Biochemist: The target is a SpoIIAA-like protein from Cytophagales, with this sequence: MEAYKSTFQTIRVYEDLKLLAKEWTTDTEYMSEQKFKEEVEKIAEVAEKYKVEKFHDNTTNFLFPISPELQTWVNESIFTRFIGAGLRKYALIVSKEMIAQLSIEQTMEEDNASSFQVKYFDSPEKASEWLQS

The starting minibinder is: MKVKLTDKQKELLKEAEELLDQAPKVGPEEQEAVLSKVFKIVKKIKEGMTKKEKRYVEYYVALFLRKSKRRQKARRR

Structural biologist: All structures and effects here come from comparing computed models, not from measurement.

Biochemist: The first variant has L to V at position 63 in binder helix 3, where leucine rests against target I99. What happens?

Structural biologist: It scores below the starting design, which remains the incumbent. No reliable binding arrangement emerges, perhaps because the shorter valine cannot reach I99 in this pose.

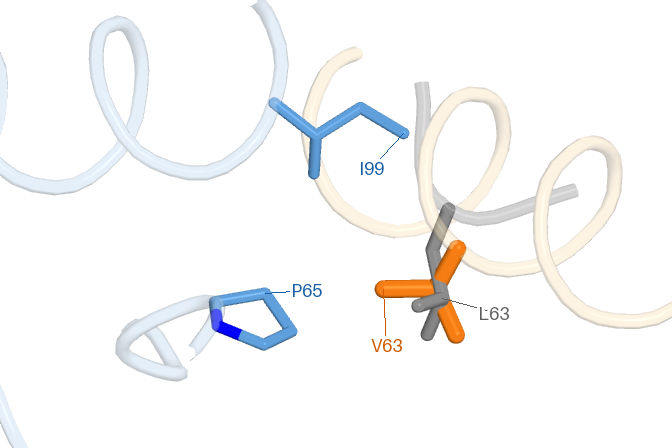
L to V at position 63 beside target P65 and I99, with the old side chain gray, the new one orange and target residues blue. Each close-up shows one of several predicted models, with close polar atoms joined by dashes; the discussion ignores those that don't recur across predictions.

Biochemist: What about R to L at position 76, near the binder's tail, which has no stable contact with the target?

Structural biologist: Predicted affinity rises, and this variant becomes the incumbent. Leucine makes no lasting contact either, so the interface offers no explanation.

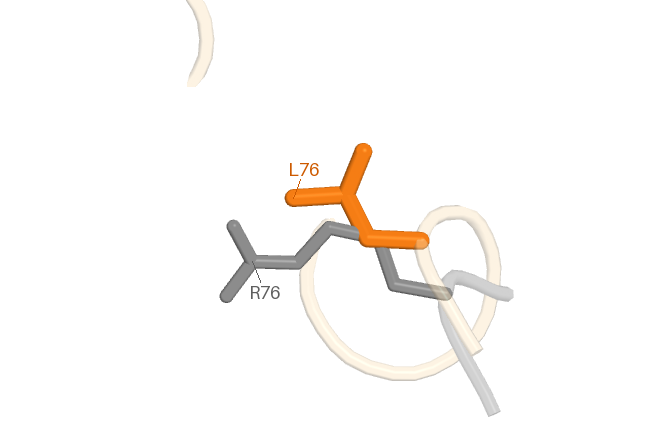
R to L at position 76, with no target residue close enough to show.

Biochemist: Next is E to V at position 58 in helix 3, where glutamate hydrogen-bonds to target Q106.

Structural biologist: The calculation disfavors it. Valine packs against target L102, S103 and Q106, and the binder shifts, bringing its L35 and F39 onto the target. However, binder K2 loses its salt bridge to target E69, and binder R55 its backbone hydrogen bond to Q106. Those losses may outweigh the added packing.

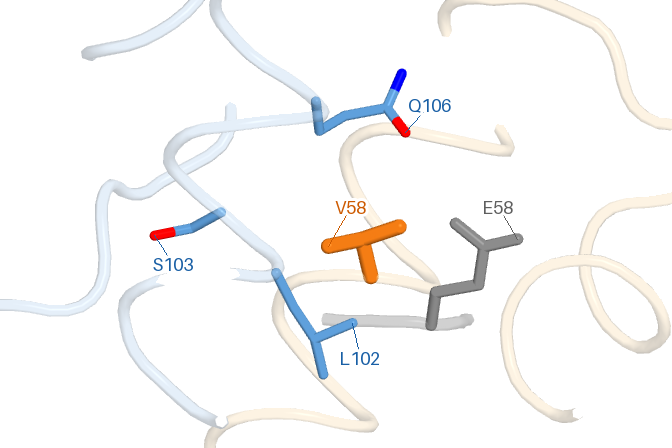
E to V at position 58, with target L102, S103 and Q106.

Biochemist: Suppose we combine F to Q at position 39 with R to K at position 55. F39, in helix 2, has no steady contact, while R55, in helix 3, engages target Q106 and forms a salt bridge with E110.

Structural biologist: The pair scores below the incumbent. Q39 stays off the target, and K55 keeps Q106 but misses E110. Binder K2 and Y56 also lose their bonds to target E69. Fewer polar links could explain the drop, though neither replacement can be singled out.

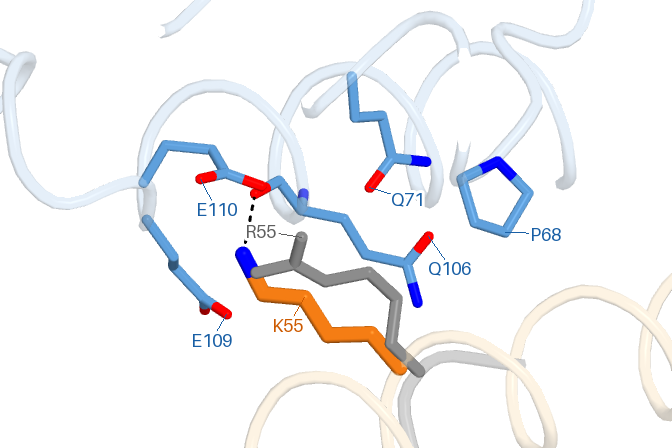
R to K at position 55, with target residues including Q106 and E110.

Biochemist: How about Q to A at position 31, R to Q at position 70 and K to R at position 73? Only R70 has a steady partner, through a salt bridge to target E29.

Structural biologist: Together they are predicted to be damaging. None of the new residues holds a contact, and binder K51 loses its hydrogen bond to the target E109 backbone. Removing the charge facing E29 is a plausible cause, but it is not isolated.

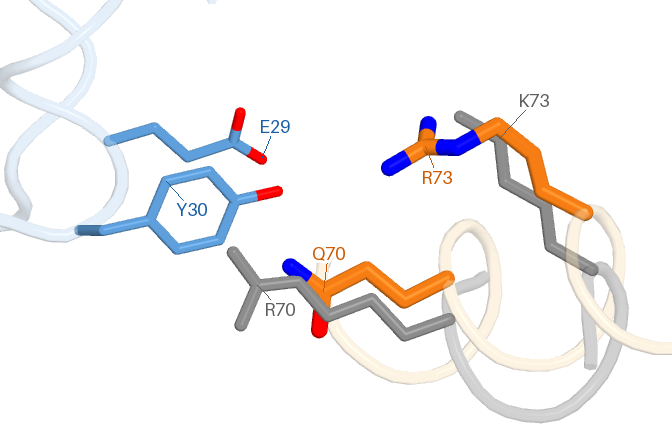
R to Q at position 70 and K to R at position 73, with target E29 and Y30.

Biochemist: And K to R at position 69, a helix 3 site with no regular partner?

Structural biologist: Predicted affinity falls. Arginine only grazes target E29 and L63, while the binder moves and its K51 and R55 lose hydrogen bonds to the target. The shift appears to cost more than it brings.

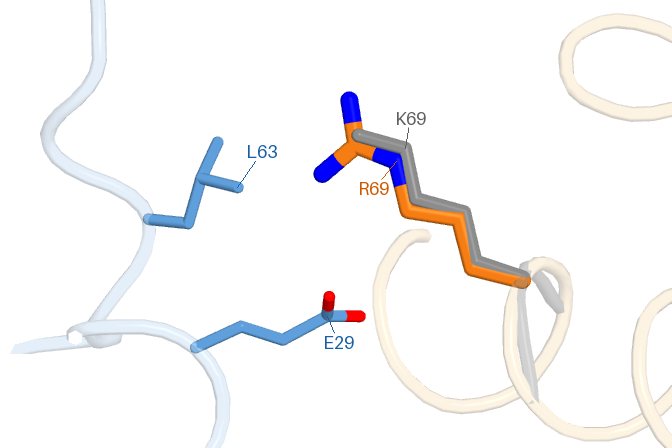
K to R at position 69, with the old binder overlaid on the new pose near target E29 and L63.

Biochemist: What does R to K at position 55 do alone, given arginine's contacts with target Q106 and E110?

Structural biologist: It scores below the incumbent. Lysine keeps both partners, but binder K2 loses its salt bridge to target E69. The local contacts don't explain the drop; matching the charge seems insufficient.

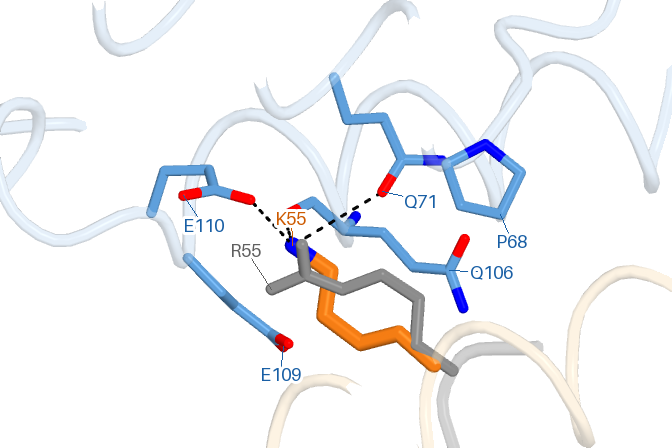
R to K at position 55, shown with target P68, Q71, Q106, E109 and E110.

Biochemist: Then comes L to G at position 35 in helix 2, which has no stable target contact in the incumbent.

Structural biologist: This is disfavored by the calculation. Glycine touches nothing steadily, and the bonds from binder K2 and Y56 to target E69 disappear. Glycine tends to destabilize helices, so the effect may act through the binder's fold.

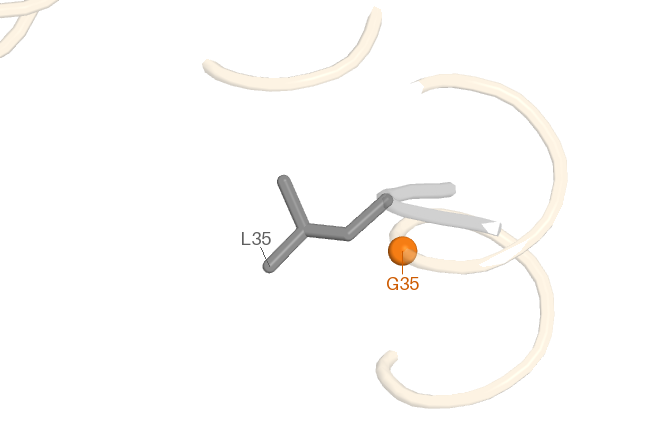
L to G at position 35, with the old binder overlaid on the new pose and no target residue nearby.

Biochemist: What of V to A at position 61 in helix 3, also without a steady partner?

Structural biologist: Predicted affinity falls. Alanine adds no contact, and the same bonds to target E69 go. Valine may help support the helix, though the contacts cannot establish that.

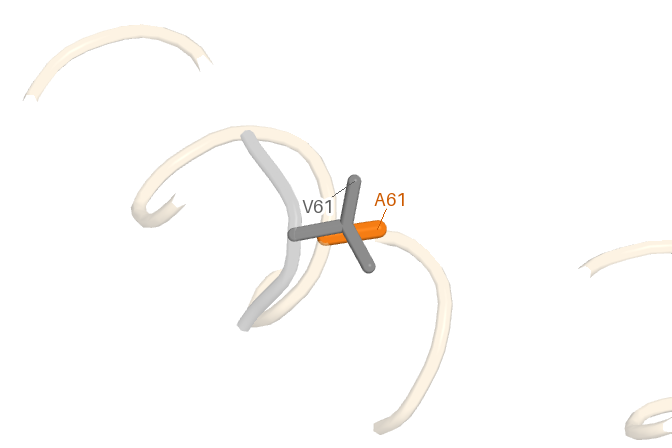
V to A at position 61, with no target residue in range.

Biochemist: Now take V to I at position 42 with R to K at position 55. V42, in helix 2, is off the target, and R55 holds target Q106 and E110.

Structural biologist: The variant scores below the incumbent. I42 finds no partner. K55 keeps both of its own and adds target P68 and Q71, but binder K2 and K51 lose their links to target E69 and E109. Local gains apparently fail to offset distant losses.

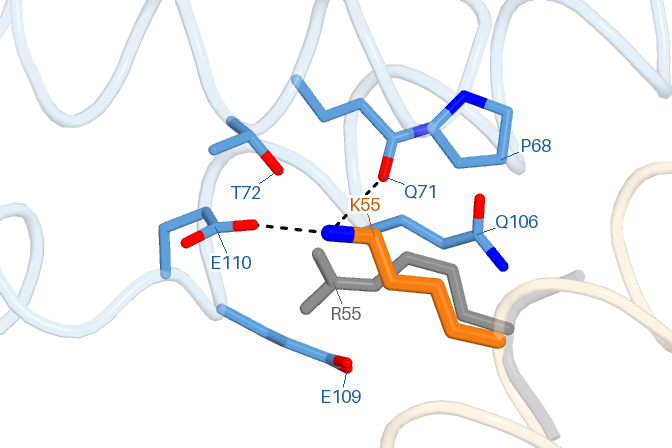
R to K at position 55, with target residues including P68, Q71, Q106 and E110.

Biochemist: What if E to V at position 58 comes with F to R at position 64? E58 hydrogen-bonds to target Q106, and F64, also in helix 3, makes no steady contact.

Structural biologist: The calculation favors this pair, making it the incumbent. V58 packs against target L102, S103 and Q106, and the pose shifts. In helix 2, F39 meets target M98 and L102, while K46 hydrogen-bonds to Q106. Binder K2 again releases E69. Since valine alone was disfavored, R64 matters in this combination, probably indirectly, as it has no stable target partner.

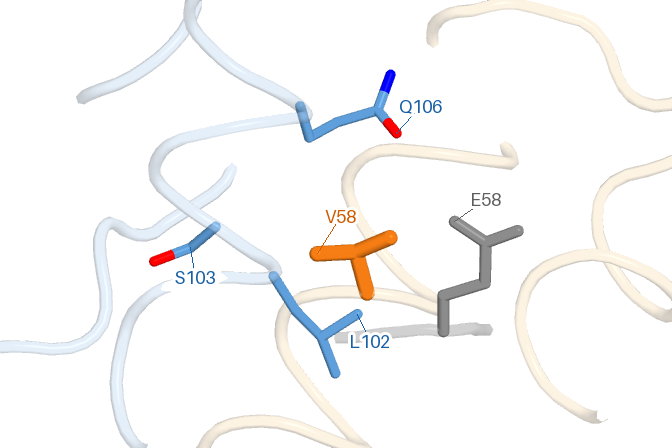
E to V at position 58 beside target L102, S103 and Q106.

Biochemist: And Q to A at position 31 by itself, a helix 2 site without a lasting contact?

Structural biologist: It is predicted to be tolerated, scoring about level, so the incumbent stays. Alanine has no partner either, and some extra packing elsewhere makes no clear difference.

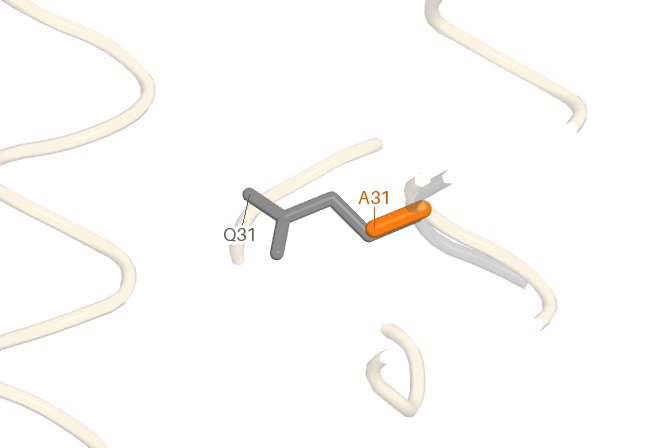
Q to A at position 31, with no target residue near enough to draw.

Biochemist: Consider V to Y at position 58 with R to N at position 70. V58 sits against target L102, S103 and Q106, and R70 pairs with E29.

Structural biologist: Predicted affinity falls sharply, and the model finds no convincing placement. Tyrosine may be too bulky for that site, and asparagine cannot form the salt bridge. Either or both could be responsible.

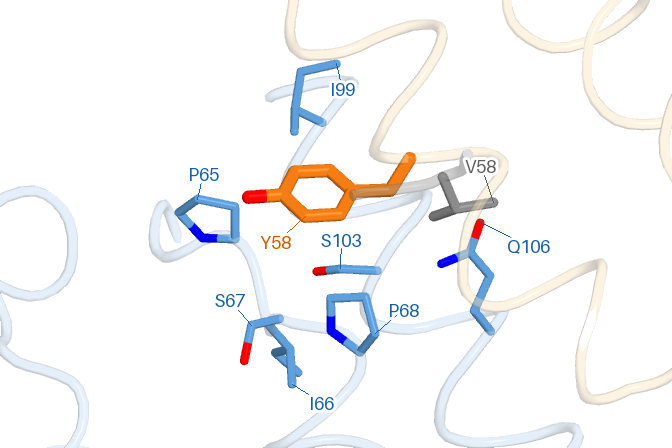
V to Y at position 58, with target residues including P68, I99, S103 and Q106.

Biochemist: What about L to V at position 65 in helix 3, where leucine just brushes target M98, I99 and L102?

Structural biologist: Predicted affinity is essentially unchanged, and the incumbent is kept. Valine packs against I99, suggesting that leucine's length is unnecessary.

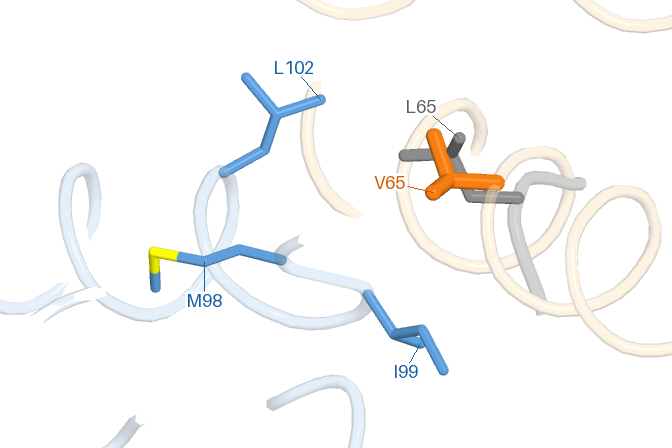
L to V at position 65, with target M98, I99 and L102.

Biochemist: Another variant has R to K at position 55, Y to E at position 56 and L to V at position 63. R55 now touches target P68, Q71 and E110, Y56 touches P68 and hydrogen-bonds to E69, and binder L63 lies against P65.

Structural biologist: The set is predicted to be damaging. K55 keeps those partners and adds target T72, and V63 retains P65. E56 stays on P68 but loses the bond to E69. Like charges may repel there, although the lysine, already disfavored alone, could contribute.

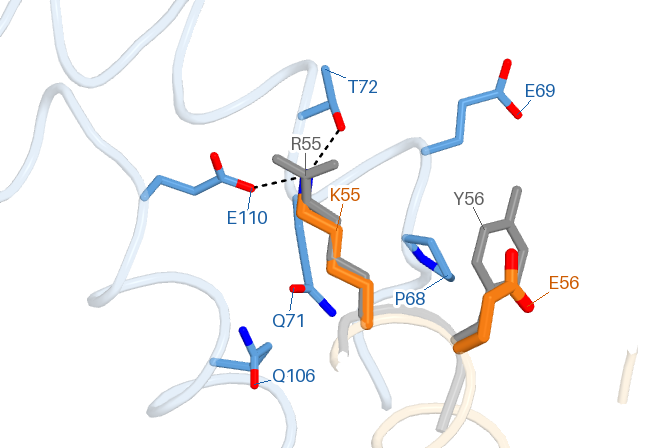
R to K at position 55 and Y to E at position 56, with target residues including P68, E69, T72 and E110.

Biochemist: How does K to R at position 73 fare alone? In the current pose, lysine forms a salt bridge with target E29.

Structural biologist: It scores above the incumbent and takes its place. Arginine keeps the bridge, while binder L35 and V42 gain packing on target E97 and L102. Its broader charged group may hold E29 with better geometry.

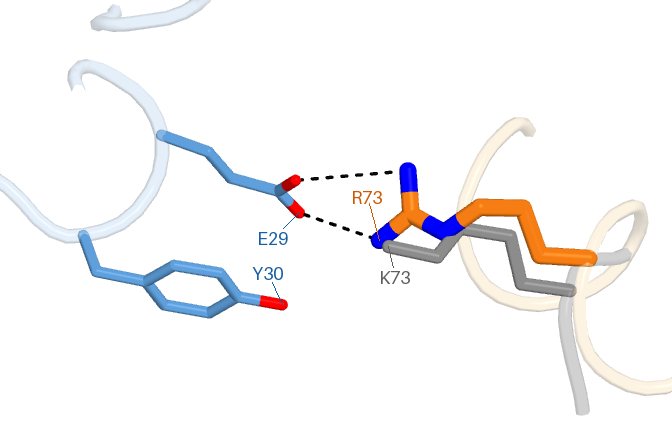
K to R at position 73, with target E29 and Y30.

Biochemist: And L to A at position 65, where leucine now packs against target I99?

Structural biologist: This is predicted to be advantageous and is carried forward. Alanine still touches I99, and binder L20, L35 and V38 now reach it too, though binder K69 lets go. Alanine probably leaves room for I99 to settle between the helices, room that valine may be too large to provide.

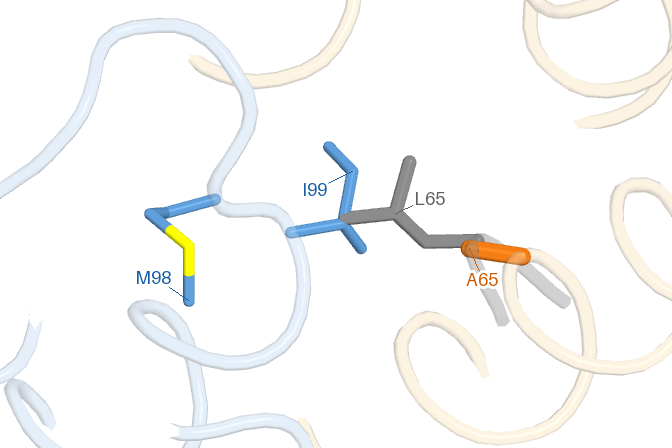
L to A at position 65, with target M98 and I99.

Biochemist: What about G to P at position 27, E to T at position 32 and L to V at position 63? G27 is a loop residue off the target, E32 in helix 2 forms a salt bridge with target K96, and binder L63 touches P65.

Structural biologist: Predicted affinity rises, giving a new incumbent. T32 packs against K96 and hydrogen-bonds to target E97, V63 keeps P65, and binder R70 adds a bond to the E29 backbone. P27 makes no contact but might stiffen the loop. No single replacement earns the credit, though valine at 63 seems acceptable now that it faces P65.

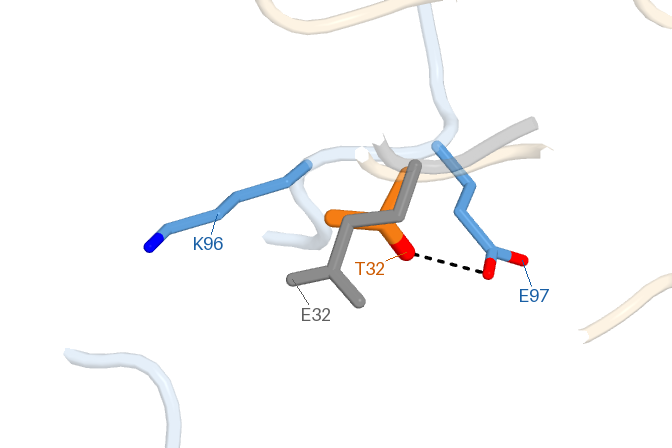
E to T at position 32, with target K96 and E97.

Biochemist: Then there is F to I at position 39 with R to K at position 73. F39 covers target K96, I99, Q101 and L102, while R73 bonds to E29 and Y30.

Structural biologist: The calculation disfavors them, so the incumbent stands. I39 reaches only I99 and L102. K73 keeps Y30 but loses E29, which binder K69 picks up, and binder T32 and V61 also lose contacts. Both the smaller packing surface and the weakened hold at 73 plausibly contribute.

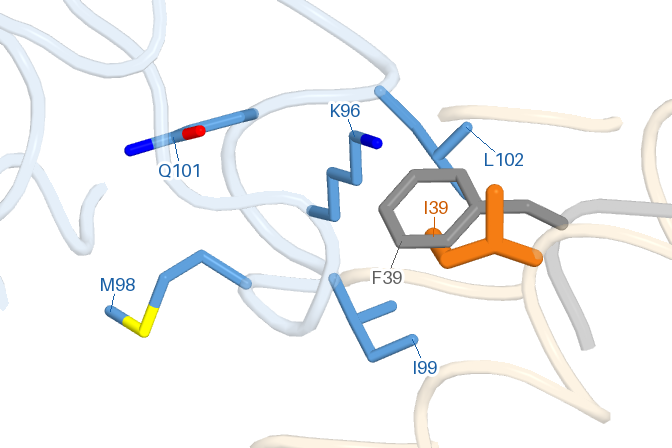
F to I at position 39, with target K96, M98, I99, Q101 and L102.

Biochemist: Which design is best overall?

Structural biologist: That incumbent, which scores far above the start and has a confidently predicted interface. It carries P27, T32, V58, V63, R64, A65, R73 and L76: MKVKLTDKQKELLKEAEELLDQAPKVPPEEQTAVLSKVFKIVKKIKEGMTKKEKRYVVYYVAVRARKSKRRQRARLR

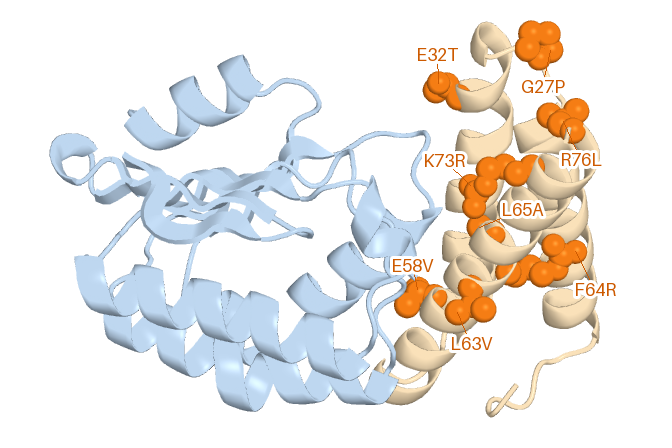
The final complex, with the target pale blue, the binder pale orange and side chains that differ from the start as orange spheres.

Biochemist: So what does this target want from a binder?

Structural biologist: The predictions favor a nonpolar cradle for target I99 and L102, built from binder L20, L35, V38, F39, V42, V58 and V61, with a small alanine at 65. Valine at 58 is favored in company with R64. Binder Y56, Y59, A62 and V63 cover the target stretch from P65 to P68 with aromatic and compact side chains.

Around that core, the models favor positive charges facing acidic target residues: R55 at E110, K51 at D111, and R70 and R73 at E29. Binder T32 and K46 add hydrogen bonds to target E97 and Q106.

They argue against lysine at 55, arginine at 69, glycine at 35 and alanine at 61, all judged in the earlier pose. On weaker evidence from combined replacements, they also discourage a bulky ring at 58, an acid at 56, a smaller side chain at 39 and a neutral residue at 70.